The target was a DUF1493 family protein from Gammaproteobacteria.

Target sequence: MKPMLPTDDDTNIFFDKVVFLLQDNFGYSEVMASNLVHEYYEFFRDAESCDSINVPVQDDDFFFHESARGMALRIYYYLVLKADPDPHAFMKWRASLWRSKN

Starting nanobody, numbered sequentially along the chain: QVQLVETGGGLVQPGGSLRLSCTASGFYILFSSMNWVRQAPGKGLEWLSGISSLSRTTYYVDSVKGRFTISRDNAKNTLYLQMNSLQPDDTAVYFCAREDYPPASDGGAMVYWGQGTQVTVSS

Every structure and every statement about binding here came from computation rather than experiment.

The read on the first variant, Y101H, was a predicted loss in affinity. The edit replaced a tyrosine in the binder's CDR3 with a smaller polar ring. Neither the starting design nor the variant could be placed reliably on the target, so no contacts were available to explain the loss. The starting design was kept.

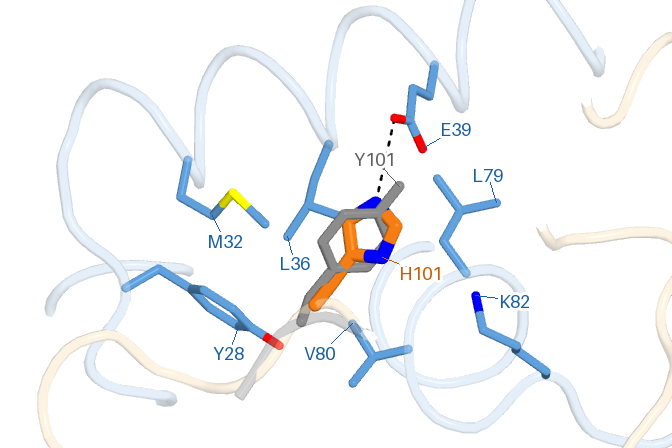
Y101H, with the old side chain in gray, the new one in orange and target residues, including Met32, Leu36 and Glu39, in blue. Each close-up shows one of several predicted models, with close polar atoms joined by dashes; some don't hold up in repeat predictions, and the text doesn't count them.

For this binder, L54Y/R56L/A104I was predicted to hinder binding. In CDR2 it added an aromatic ring and removed a positive charge, and in CDR3 it put a branched side chain in place of a methyl group. The binding mode remained uncertain, and the loss could not be assigned to any one edit. All three were dropped.

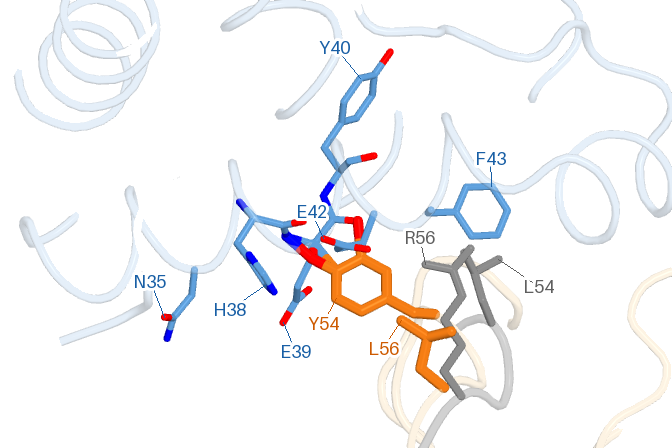
L54Y and R56L near target Glu39, Glu42 and Phe43, with the old binder laid onto the new pose.

F31W/S32Q/R98W came out as a computed loss for complex formation. It enlarged two neighbouring CDR1 residues and exchanged the arginine at the base of CDR3 for a bulky, neutral tryptophan. Again there was no trustworthy complex from which to read a cause, and the starting sequence remained the best design so far.

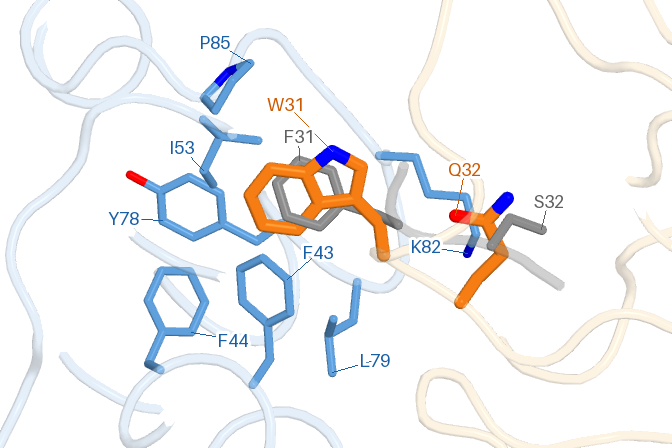
F31W and S32Q with target Phe43, Tyr78, Lys82 and Pro85.

The prediction for G108P was a gain in affinity, and this variant became the best design so far. The nanobody now had a well-defined position on the target, although the new Pro108 in CDR3 only grazed target Met32. So slight a contact was unlikely to account for the gain. Glycine allows the backbone great freedom and proline very little, so the edit may have held CDR3 in a shape that let other residues engage.

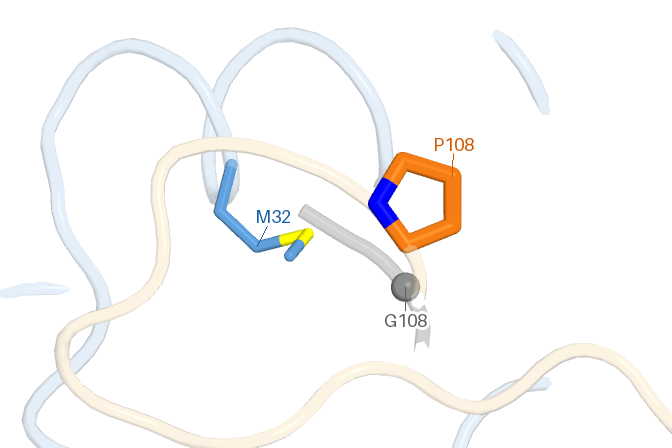
G108P beside target Met32.

In this binder, Y101F was expected to hinder binding severely. Binder Tyr101 had rested against target Met32, Leu36 and Glu39, with a side-chain hydrogen bond to Glu39 and a backbone hydrogen bond to target Tyr28. Phenylalanine kept the ring but lacked the hydroxyl, and the complex could no longer be modelled with confidence. This suggested that the site needed a hydrogen-bond donor for the glutamate as well as a surface for packing. The edit was not kept.

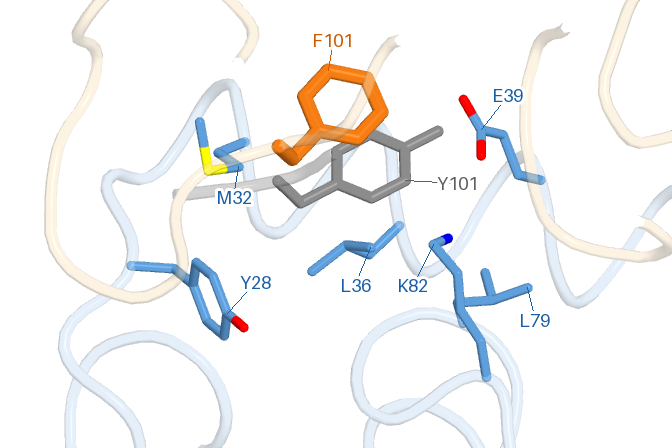
Y101F with target Tyr28, Met32, Leu36 and Glu39.

P103V made no real difference to predicted complex formation. Pro103 in the binder's CDR3 had lain against target Tyr28. Valine kept that contact and also reached target Gly27, while binder Asp106 picked up packing on target Val31. Either small nonpolar side chain apparently suited this target loop, and the added contacts brought no clear benefit. The G108P design remained the best so far.

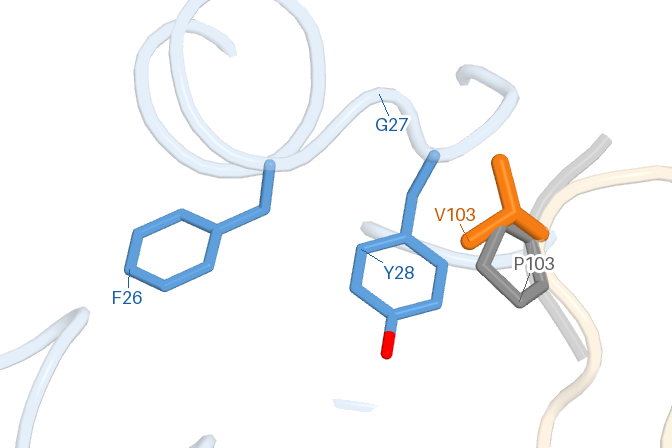
P103V next to target Phe26, Gly27 and Tyr28.

The read on Y28F/Y101I was a large predicted loss in affinity. The binder's own Tyr28, in CDR1, had made a backbone-to-backbone hydrogen bond with target Lys82 and packed along target Ala83, Asp84 and Pro85. Binder Tyr101 had supplied the hydrogen bond to target Glu39, which isoleucine could not make. The variant had no reliable binding mode and was discarded. Losing the donor at 101 was a plausible cause, as with Y101F, but the effect of Y28F could not be separated out.

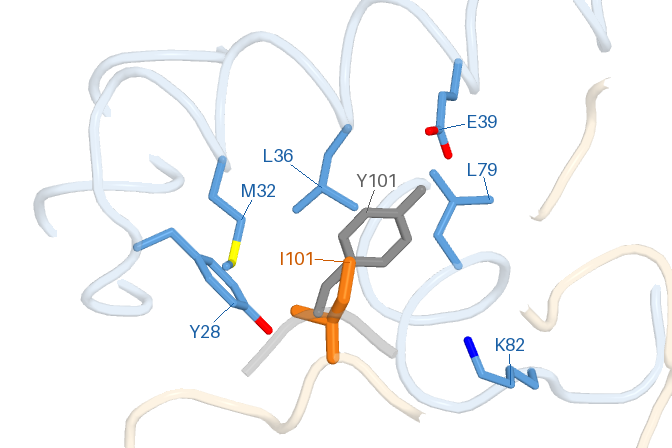
Y101I among target Tyr28, Met32, Leu36 and Glu39.

For this binder, P102I/A104G helped predicted binding, and both CDR3 edits joined G108P in the best design so far. Binder Ile102, like the proline before it, only brushed target Tyr28 and Met32. Binder Gly104 kept the main-chain hydrogen bond that alanine had made with target Gly27. These unchanged contacts did not explain the gain. Both edits loosened the backbone, which may have let this stretch settle more comfortably against the target loop.

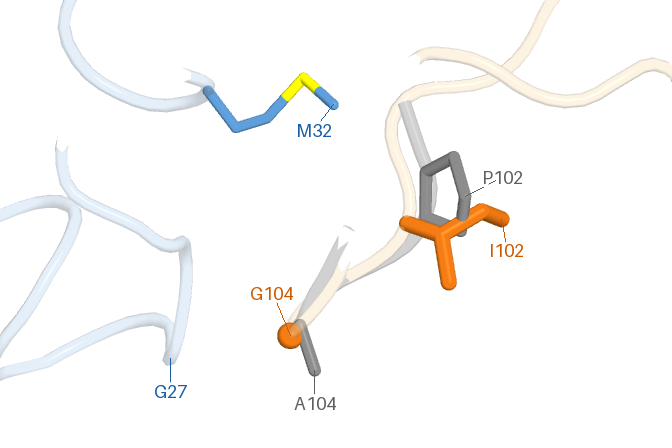
A104G and P102I with target Gly27 and Met32.

Y101H, made this time on the altered CDR3, brought a computed gain in complex formation and was carried forward. Histidine packed against target Met32 and Leu36 and hydrogen-bonded to target Glu39, just as tyrosine had in the preceding design. The smaller ring may have fitted better while still offering a donor, though the contacts alone did not show why it was preferred. The same edit had been unfavorable in the starting design, so its value evidently depended on the surrounding loop.

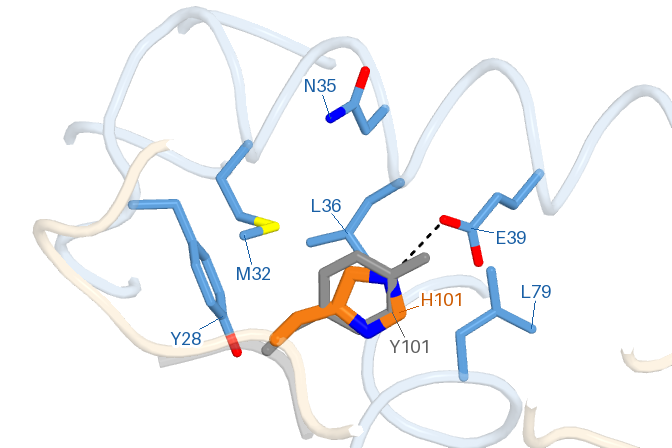
Y101H with target Met32, Asn35, Leu36 and Glu39.

The prediction for H101V was a loss in affinity. Valine kept the packing on target Met32 and Leu36 and added target Tyr28, but it gave up the hydrogen bond to target Glu39. The CDR2 contacts shifted too. Binder Ser53 now hydrogen-bonded to that glutamate, binder Leu54 packed against it and target Leu79, and binder Arg56 lost its salt bridge to target Asp46. The new contacts apparently did not make up for the polar ones lost, and His101 stayed.

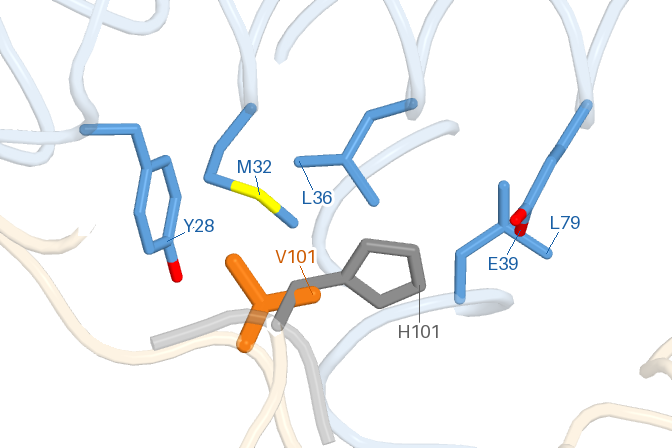
H101V with target Tyr28, Met32, Leu36 and Glu39.

In this binder, H101Y/D106S was predicted to hinder binding. The restored tyrosine still hydrogen-bonded to target Glu39 and lay against target Tyr28, Met32 and Leu36. Binder Asp106 had hydrogen-bonded to target Ser29 and packed on target Val31, whereas the shorter serine did neither and only skimmed target Met32. Either edit could have contributed, since one reversed a favorable change and the other removed contacts. Neither was kept.

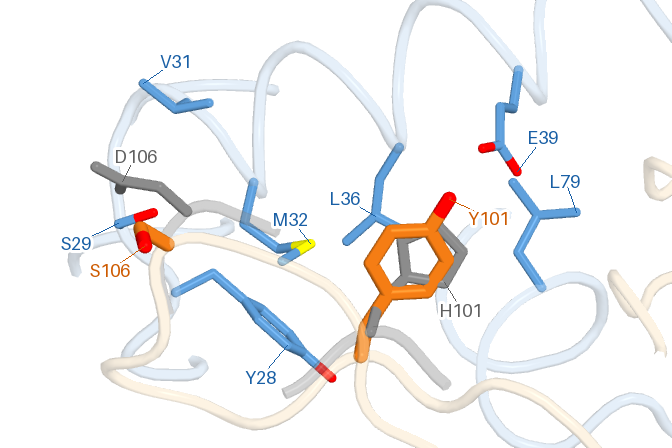
H101Y and D106S with target Ser29, Val31, Met32 and Glu39.

E99D left computed complex formation about where it was. The edit shortened an acidic CDR3 side chain by one methylene while preserving its charge. Both versions made only marginal contact with target Lys82, consistent with a position at the rim of the interface where reach mattered little. The best design so far retained Glu99.

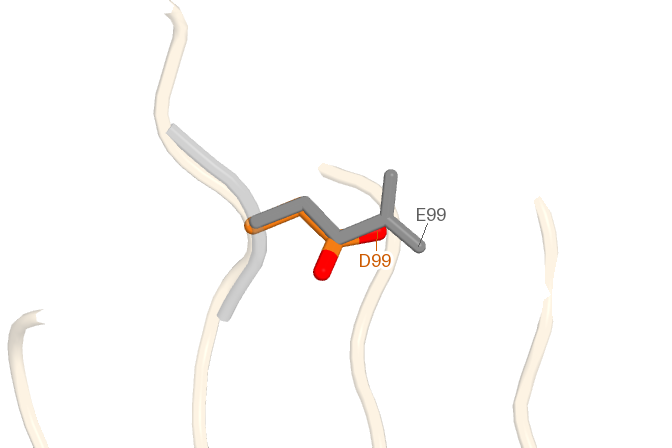
E99D, with no target residue close enough to be drawn.

The read on R98Q/P103W/G104Q was a steep fall in predicted affinity. Binder Arg98 had packed against target Lys82, binder Pro103 had sat on target Gly27 and Tyr28, and binder Gly104 had hydrogen-bonded to the Gly27 backbone. After these CDR3 edits, no dependable placement was found. Tryptophan and glutamine may have been too large for a spot where the two backbones met closely, although removing the arginine could also have mattered. The variant was set aside.

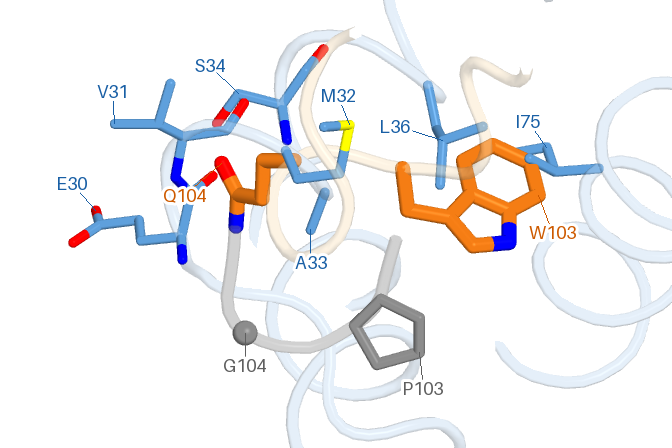
P103W and G104Q near target Glu30, Val31 and Met32, with the variant laid onto the earlier design's pose.

For this binder, S32A/L54I/G107S was expected to help binding, and it became the best design so far. In CDR1, Ala32 packed against target Lys82 as serine had. In CDR2, Leu54 had contacted target Phe43, whereas Ile54 lay against target Glu39 and Glu42. In CDR3, Ser107 stayed at the fringe of target Met32, like the glycine it replaced. Elsewhere, binder Leu30 gained contact with target Ile53, and binder Phe31 lost contact with target Leu79. A better seating of CDR1 and CDR2 on the target's helices may have produced the gain, but no single edit could be credited.

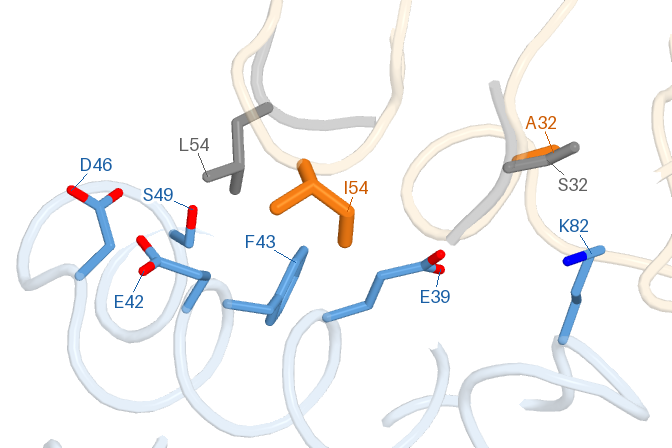
L54I and S32A with target Glu39, Glu42, Phe43 and Lys82.

I102S/P103A/D106G led to a large computed loss in complex formation. Binder Ile102 had been only lightly in touch with target Tyr28 and Met32, but binder Pro103 had packed on target Gly27 and Tyr28, and binder Asp106 had engaged target Ser29 and Val31. With all three side chains cut back, the nanobody's position became uncertain. The edits probably cost CDR3 both contact surface and shape, and none was carried forward.

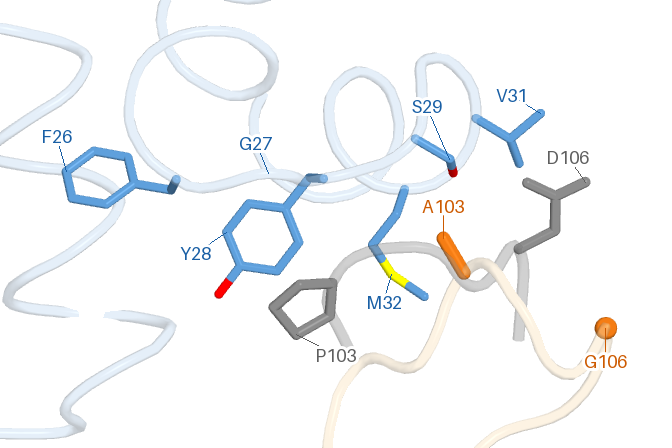
P103A and D106G near target Gly27, Tyr28, Ser29 and Val31, with the variant laid onto the earlier design's pose.

The prediction for A32W was a large loss in affinity. Ala32 in the binder's CDR1 had packed against target Lys82, which binder Phe27, Tyr28, Phe31 and Arg98 also contacted. With tryptophan there, no convincing complex was obtained. Serine and alanine had both been accommodated, so the likely explanation was that an indole ring did not fit in the crowded space around the lysine. Ala32 was retained.

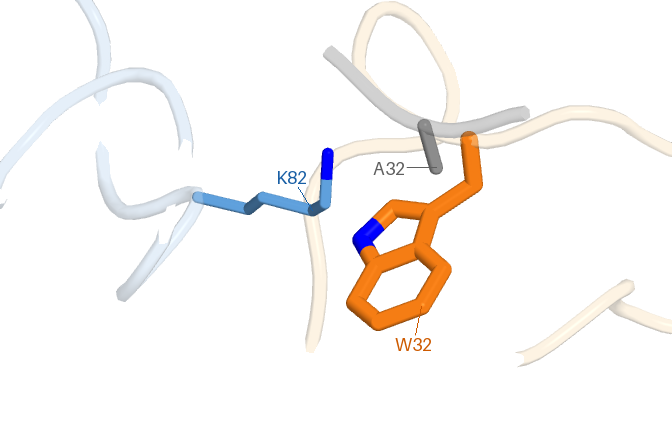
A32W beside target Lys82.

The best design overall carried S32A/L54I/Y101H/P102I/A104G/G107S/G108P. It was predicted to bind far better than the starting nanobody, and its interface was modelled with confidence.

Final sequence: QVQLVETGGGLVQPGGSLRLSCTASGFYILFASMNWVRQAPGKGLEWLSGISSISRTTYYVDSVKGRFTISRDNAKNTLYLQMNSLQPDDTAVYFCAREDHIPGSDSPAMVYWGQGTQVTVSS

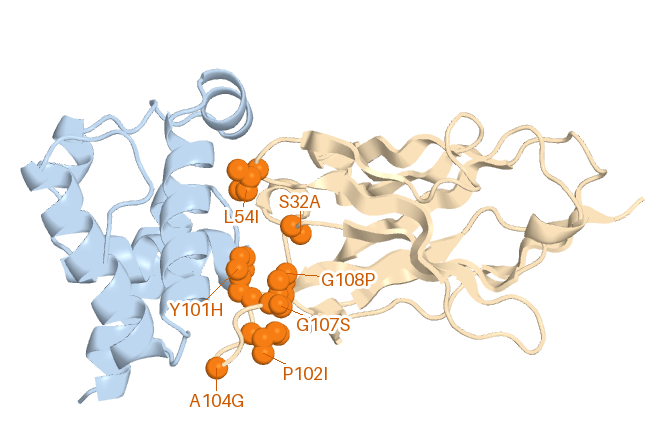
The whole final complex, with the target in pale blue, the binder in pale orange and the side chains that differ from the start as orange spheres.

Taken together, the predictions favored a ring with a hydrogen-bond donor at binder position 101, able to pack on target Met32 and Leu36 while reaching target Glu39. Once CDR3 had been altered, histidine did best and tyrosine also served. Along the target stretch from Gly27 to Val31, they favored a compact nonpolar residue at binder position 103, either proline or valine, backbone hydrogen bonds from binder Gly104 and Ser105, and binder Asp106 against target Ser29 and Val31. Proline at 108 and the Ile102/Gly104 pair improved predicted binding with little new contact of their own, probably through loop shape.

In the favored arrangement, CDR1 enclosed target Lys82 with aromatic residues at binder positions 27, 28 and 31 and a small residue at 32, supported by Arg98 from CDR3. Binder Leu30 and Phe31 covered target Phe43. In CDR2, Ile54 lay against target Glu39 and Glu42, and Arg56 formed salt bridges with target Asp46 and Glu48 and a hydrogen bond to target Ser49. Most of these positions were never edited alone, so their preferences were inferred from the modelled contacts. The predictions disfavored a purely nonpolar side chain at 101, a bulky one at 32, and combined edits that either enlarged positions 103 and 104 or stripped back the side chains at 102, 103 and 106.